Biochemist: The target is a gammaproteobacterial cytidine deaminase: MCDHYPALLTVAKQGAENAYAPYSNFPVGAAILMKDGQIIPGCNVENASYGLGLCAERNALTSAAAQGYKPGDIKELVLYIPHKQMFSPCGACRQFMSEFMAAETPVTATNIDGEKKHWTVAELLPDGFLMPE

The starting binder is a nanobody: DVQLQASGGGSVQAGGSLRLSCVASQNTSSFWTIGWYRQVPGSQRERVALIIIDLIDYAGSVEGRFTISRDNAKNSIYLQMNNLKPEDSAVYYCRAQKYLSYWGQGTQVTVSS

This is the structural model for those sequences.
Amino acid sequence: MCDHYPALLTVAKQGAENAYAPYSNFPVGAAILMKDGQIIPGCNVENASYGLGLCAERNALTSAAAQGYKPGDIKELVLYIPHKQMFSPCGACRQFMSEFMAAETPVTATNIDGEKKHWTVAELLPDGFLMPE
Amino acid sequence: DVQLQASGGGSVQAGGSLRLSCVASQNTSSFWTIGWYRQVPGSQRERVALIIIDLIDYAGSVEGRFTISRDNAKNSIYLQMNNLKPEDSAVYYCRAQKYLSYWGQGTQVTVSS
């Protein structure tokens, strides 16, 4: 596997700087590498109605869709959390990733201290819901 | 406002070499991705050779034959194309991408058998 992680981390850090997180004060950045070599950033975008908030992962994935990318066009996703607290993607984001990313696609979360957690999309949501063909 | 100027295309016989150049109006290290794509009429543009931050990425069809390089002092990237094949005939475009994507004008490469 080609090691695109350092490049994606750089972009994810820049994404976190743009987060709109006034309610939690917990900015998160994301970056996805597309198969054509484009990197798309993401950041969390909160809302006073918390159910309308958008995680950094979903922000990046929806941005990719708006640019015309299709499910399966993603090579890798990296999350950056500029905090000591380490976390994994939430359930809504895991379902979203399952829709747009292949099962073997690598996902990495990195905190401010450089600690990492790694998964594939399949590991994040085993036996997840997909609409029958 | 970023401008890219691509040059170096031309006609060559199979087995020959060409060197493409792309000059950017600003420092090439300010972009996340910079490099070369190509397009045959009726097809989508395909990646050829990219510099992604500091990682060099080649399409499988050109690996071992093409070499991408960067000269930051000249705001330039280059594509050395060796052992050219008729299948390499295309319009070649340079692209620089950060939050926005910028394309150069194309330069035609024609490889005759």

Where do they meet?

Structural biologist: At the target's N-terminal helix, including His4, Ala7, Val11 and Gln14, and the loop and strand from Asp36 to Pro41. The nanobody, numbered sequentially rather than by an antibody scheme, uses all three CDRs and some framework. Every structure and effect here comes from computer prediction, not measurement.

Biochemist: What does leucine in place of the binder's Tyr99 do?

Structural biologist: This CDR3 tyrosine rests on the target's Pro41. The variant is predicted to bind more weakly, with no reliable pose. An aromatic ring may suit proline better than a branched chain does.

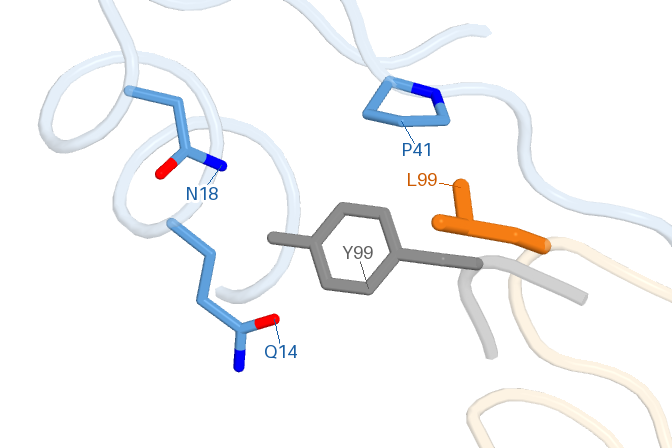
Leucine replacing Tyr99 near target Gln14, Asn18 and Pro41, with the old side chain gray, the new orange and target residues blue. The close-ups each come from a single predicted structure, whose polar contacts are dashed; the text goes by what most predictions agree on, which may be fewer bonds.

Biochemist: And asparagine in place of Leu50, in CDR2?

Structural biologist: Leu50 lies against the target's Gly37. Predicted binding is far weaker, and the pose is uncertain. Glycine leaves its backbone exposed, and a polar amide probably covers it less well.

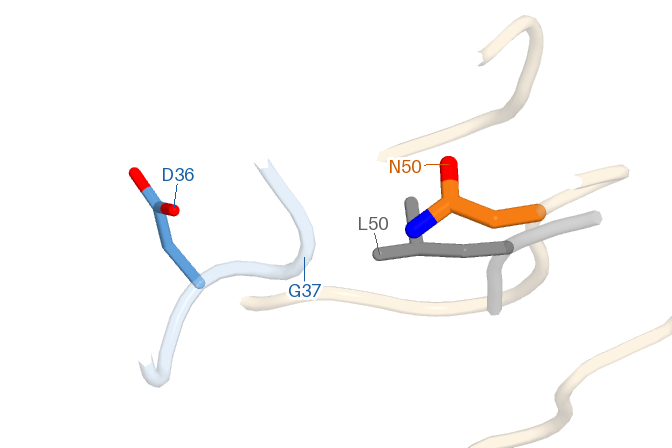
Asparagine replacing Leu50, near target Asp36 and Gly37.

Biochemist: What about proline in place of Leu50?

Structural biologist: Against that same glycine contact, it is predicted to bind much more weakly. No dependable pose emerges; proline could both shorten the reach and distort the binder's strand.

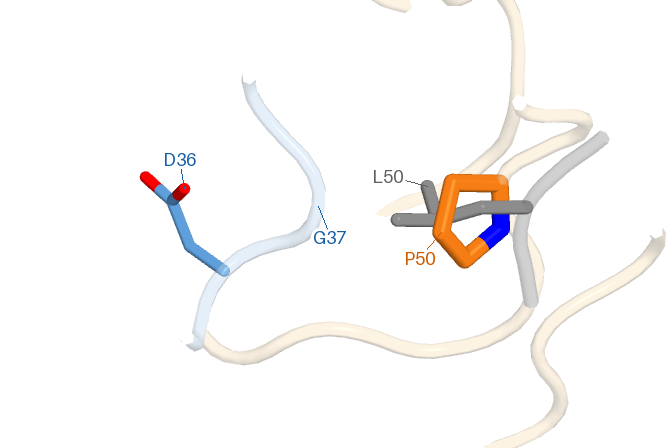
Proline replacing Leu50, near target Asp36 and Gly37.

Biochemist: And alanine in place of Leu50?

Structural biologist: Again the design is predicted to bind far more weakly, without a settled pose. A methyl group presumably cannot fill the space over Gly37, so being nonpolar seems insufficient.

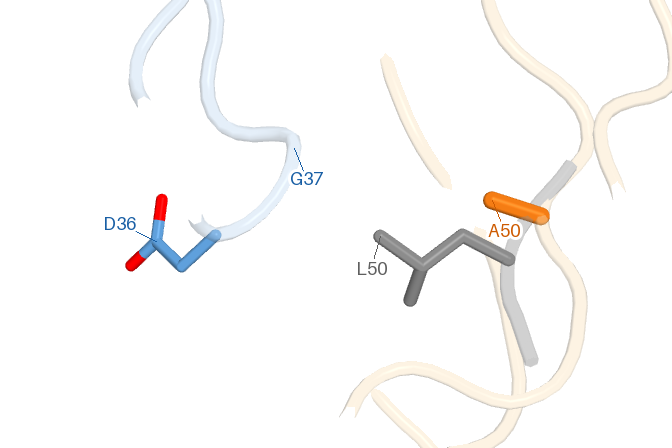
Alanine replacing Leu50, near target Asp36 and Gly37.

Biochemist: How does glutamine in place of Thr33 fare?

Structural biologist: This CDR1 threonine hydrogen-bonds to the backbone of target Gly37. The prediction is weaker binding and an uncertain pose. Glutamine can also donate hydrogen bonds, but may overshoot so close a partner.

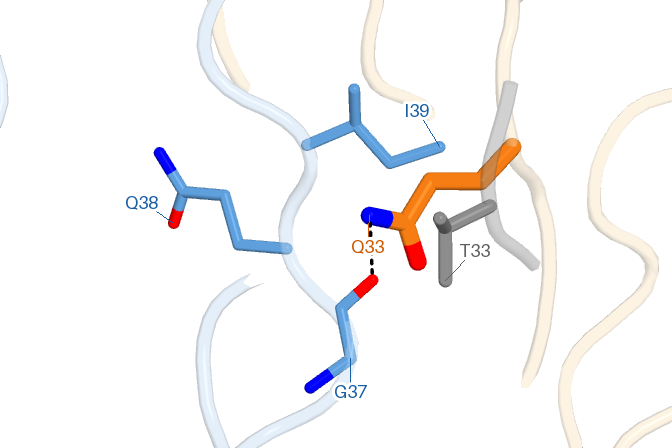
Glutamine replacing Thr33, near target Gly37, Gln38 and Ile39.

Biochemist: What happens with valine in place of Leu55?

Structural biologist: Leu55, in CDR2, contacts the target's His4. This design is predicted to bind more tightly and becomes the running best. Val55 meets target Cys2 instead, so the shorter chain may let the loop settle against the N-terminus.

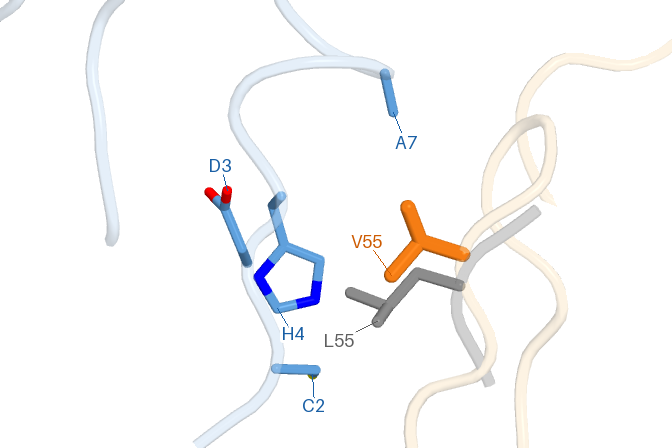
Valine replacing Leu55, near target Cys2, Asp3, His4 and Ala7.

Biochemist: Keeping Val55, what about asparagine in place of Lys98?

Structural biologist: This CDR3 lysine only grazes the target's Gln14. The variant is predicted to bind much more weakly, and cannot be placed reliably. So slight a contact doesn't explain that.

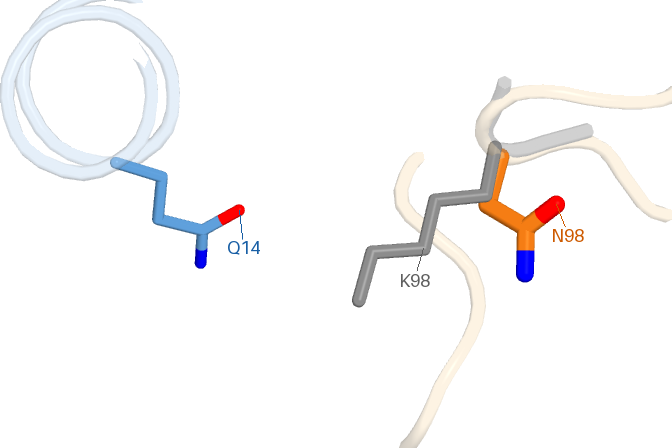
Asparagine replacing Lys98, near target Gln14.

Biochemist: And arginine in place of Asp57?

Structural biologist: In the running best, this CDR2 aspartate sits against target Cys2. Far weaker binding is predicted, with no trustworthy pose. A long, positive side chain may be unwelcome near the target's His4 and Lys75.

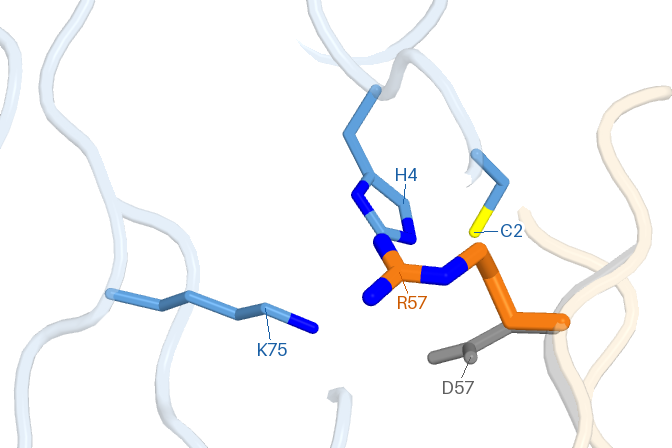
Arginine replacing Asp57, overlaid on the earlier pose, near target Cys2, His4 and Lys75.

Biochemist: How about tyrosine in place of Asp57?

Structural biologist: Starting from the same Cys2 contact, it too is predicted to bind far more weakly, its pose unresolved. Tyrosine is neutral, so added bulk or the lost carboxylate could be responsible.

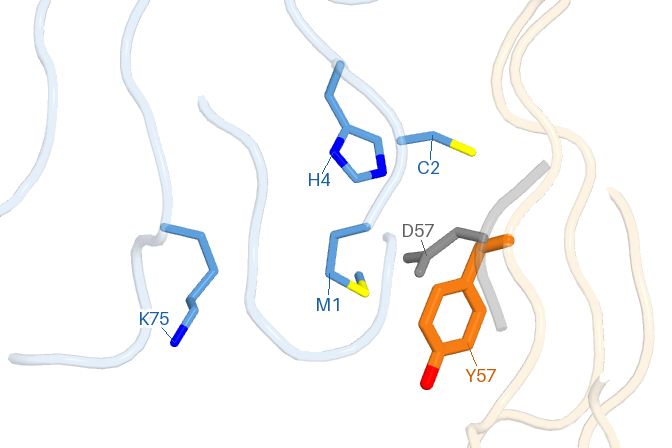
Tyrosine replacing Asp57, near target Met1, Cys2, His4 and Lys75.

Biochemist: What does aspartate in place of Thr33 give?

Structural biologist: The threonine's bond to the Gly37 backbone is at stake. Predicted binding weakens sharply, and no pose is convincing. Aspartate is short, but cannot donate a hydrogen bond as a hydroxyl does, and may bury a charge.

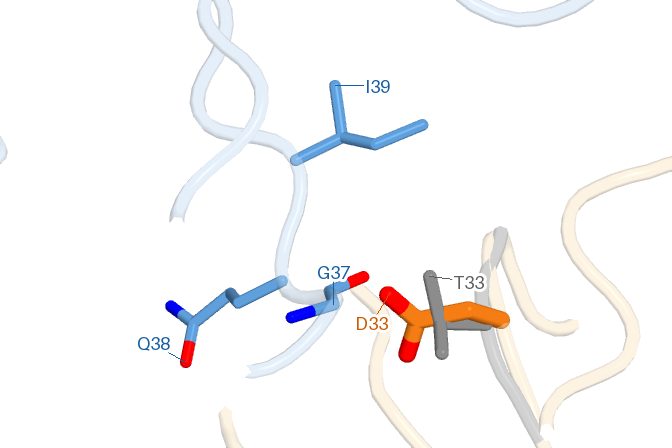
Aspartate replacing Thr33, overlaid on the earlier pose, near target Gly37, Gln38 and Ile39.

Biochemist: And arginine in place of Thr33?

Structural biologist: Exchanging that same backbone-bonded threonine, the design is predicted to bind much more weakly, again without a firm pose. With both charges disfavored, limited room and a precise bond geometry seem likelier explanations than charge sign.

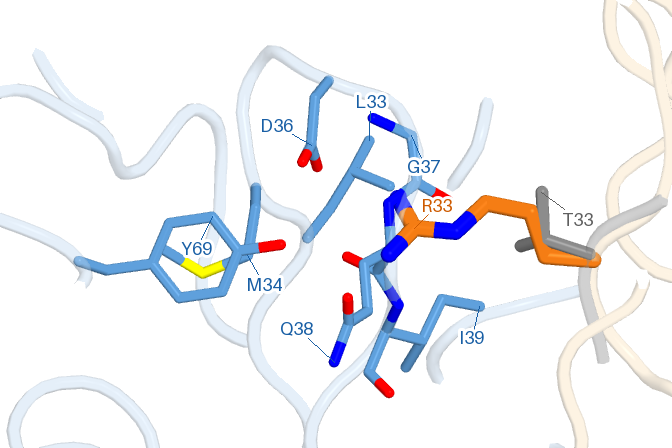
Arginine replacing Thr33, overlaid on the earlier pose, near target residues including Asp36, Gly37, Gln38 and Ile39.

Biochemist: What about glycine in place of Arg95?

Structural biologist: Arg95, in CDR3, makes a salt bridge with target Asp36 and a hydrogen bond to Gln38. The variant is predicted to bind more tightly and takes over as the running best. Gly95 has no lasting target contact, but the binder's Ser101 now bonds to Gln38. Removing the bulky arginine may let CDR3 settle closer, outweighing the salt bridge.

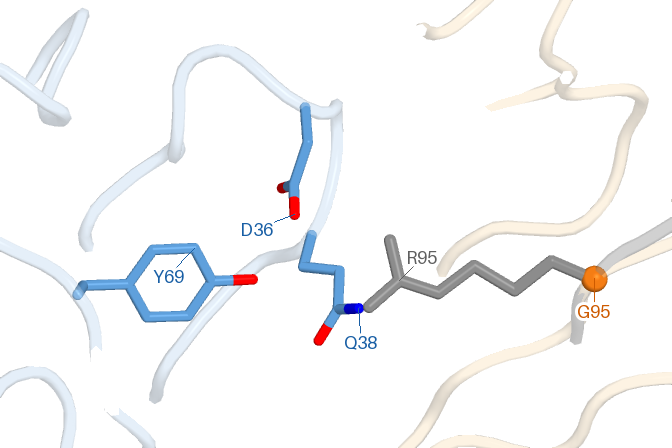
Glycine replacing Arg95, near target Asp36, Gln38 and Tyr69.

Biochemist: With Val55 and Gly95 retained, how does leucine in place of Ile52 do?

Structural biologist: This CDR2 isoleucine leans on target Ile39. Tighter binding is predicted, making this the running best. Leu52 keeps Ile39 and reaches His4, while the binder's Ile53 gains target Thr10 and Val55 gains His4. Moving the side chain's branch outward probably seats CDR2 better against the helix.

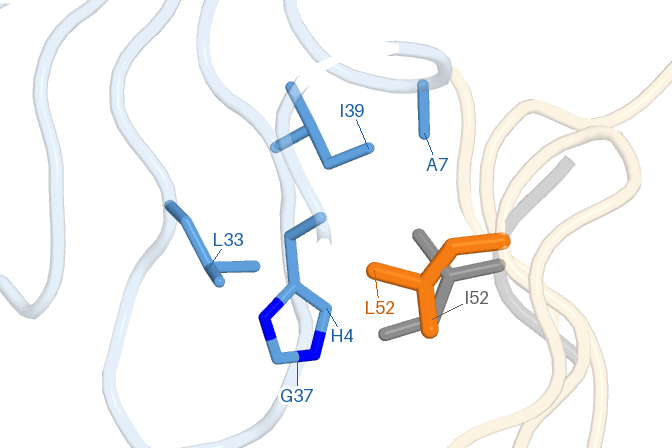
Leucine replacing Ile52, near target His4, Ala7, Leu33, Gly37 and Ile39.

Biochemist: On that design, what about proline in place of Lys98?

Structural biologist: The lysine still just brushes target Gln14. This variant is predicted to bind far more weakly, with no credible pose. Taken with the asparagine round, that hints that Lys98 supports CDR3's shape, though the contacts cannot say.

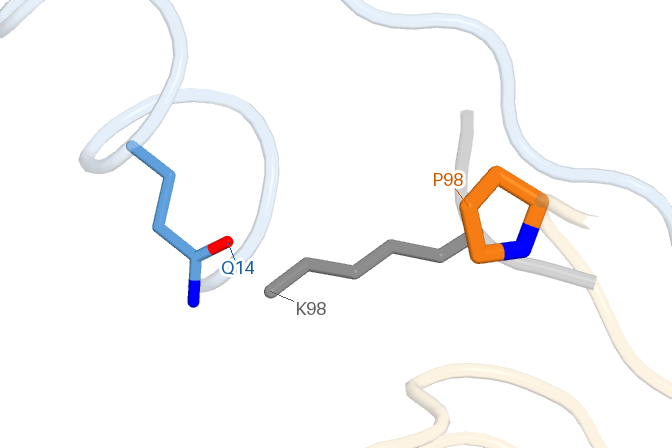
Proline replacing Lys98, overlaid on the earlier pose, near target Gln14.

Biochemist: And phenylalanine in place of Leu50?

Structural biologist: Leu50 still covers Gly37. The replacement is predicted to bind much more weakly. Phe50 keeps that contact, and the binder's Thr33 and Arg47 now touch target Ile39 and Asp36 respectively. However, Thr33 loses its bond to Gly37, and Val55 leaves His4. The ring apparently shifts its neighbors, suggesting that leucine's size matters as well as its hydrophobicity.

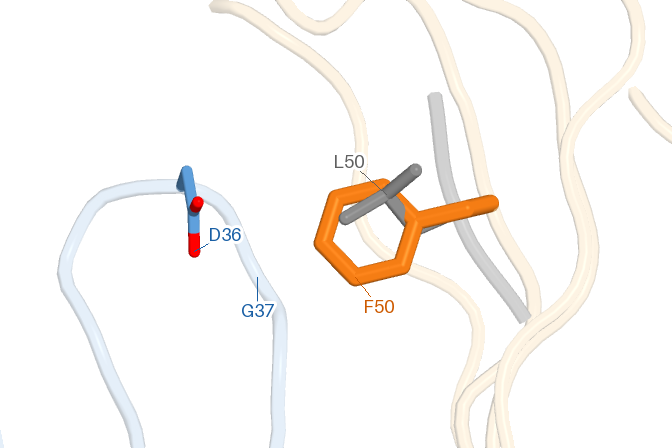
Phenylalanine replacing Leu50, near target Asp36 and Gly37.

Biochemist: What does threonine in place of Asp57 do?

Structural biologist: Asp57 now hydrogen-bonds to target His4 besides touching Cys2. Binding is predicted to be far weaker, and the pose is doubtful. Threonine is small, so bulk alone cannot account for this position; every replacement has removed the carboxylate, which probably matters.

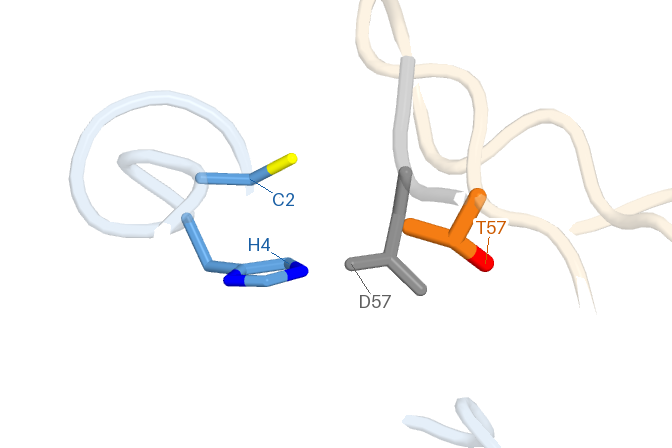
Threonine replacing Asp57, near target Cys2 and His4.

Biochemist: How about arginine in place of Trp32?

Structural biologist: This CDR1 tryptophan spans target Val11, Ile39 and Pro41 and hydrogen-bonds to Gln14. The design is predicted to bind far more weakly. Arg32 retains only Val11 and Pro41, and Val55 loses His4. The binder's Leu52 gains Gly37, Ile53 gains Val11, and Arg47 moves away from the like-charged target Lys75, but these apparently cannot make up for a broad ring on a hydrophobic patch.

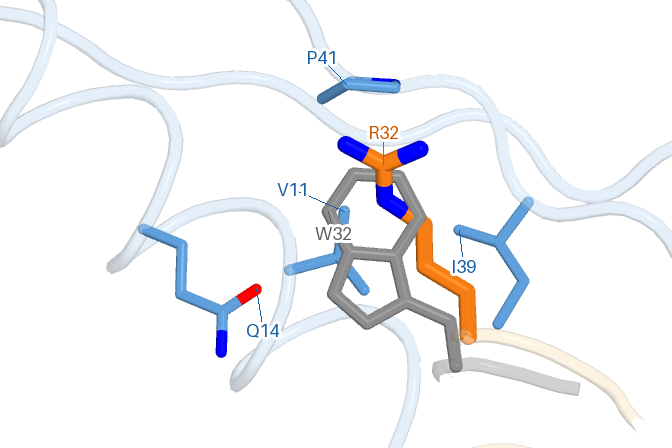
Arginine replacing Trp32, near target Val11, Gln14, Ile39 and Pro41.

Biochemist: And tryptophan in place of Thr33?

Structural biologist: Thr33 still holds the Gly37 backbone. Much weaker binding is predicted, with no reliable placement. The indole is probably too large, consistent with a cramped spot suited to a small hydroxyl.

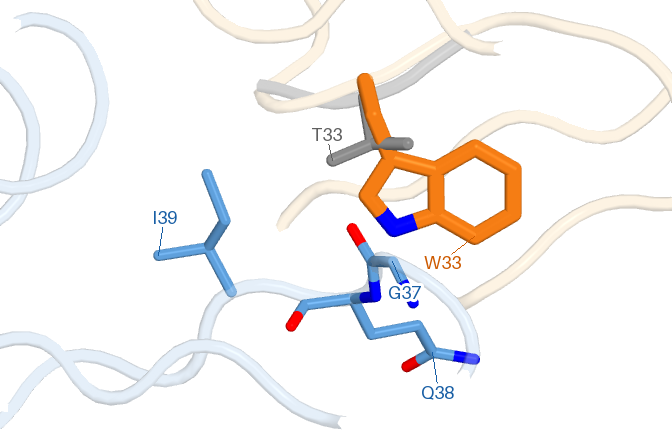
Tryptophan replacing Thr33, overlaid on the earlier pose, near target Gly37, Gln38 and Ile39.

Biochemist: Which design comes out best overall?

Structural biologist: The one carrying Leu52, Val55 and Gly95. It has a confidently modelled interface and is predicted to bind far more tightly than the start.

Its sequence is: DVQLQASGGGSVQAGGSLRLSCVASQNTSSFWTIGWYRQVPGSQRERVALILIDVIDYAGSVEGRFTISRDNAKNSIYLQMNNLKPEDSAVYYCGAQKYLSYWGQGTQVTVSS

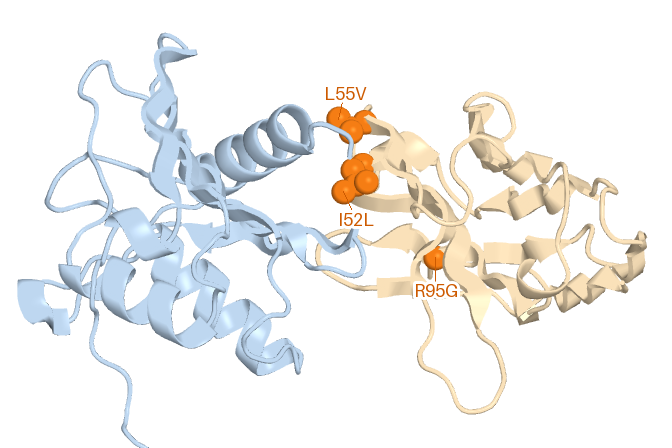
The final complex, with the target pale blue, the binder pale orange and side chains changed from the start as orange spheres.

Biochemist: So what does this target want from a binder?

Structural biologist: The predictions favor a broad aromatic, Trp32, over the target's Val11, Ile39 and Pro41. They favor well-fitted aliphatic side chains in CDR2: Leu50 on Gly37, Leu52 on His4 and Ile39, Ile53 on Ala7 and Thr10, and Val55 on His4 and Pro6.

Around these sit hydrogen bonds. The binder's Thr33, Tyr37 and Gln97 bond to the target backbone at Gly37, Asp36 and Ile39 respectively, though of these only Thr33 is varied here. Asp57 bonds to target His4, Ser101 to Gln38, and Tyr99, in the final model, to Asn18.

The predictions argue against bulk or charge at binder position 33, a smaller, polar or aromatic residue at 50, and giving up Trp32, Asp57, Tyr99 or even the lightly engaged Lys98. At 95 they prefer glycine to arginine, so a salt bridge is not automatically worth keeping.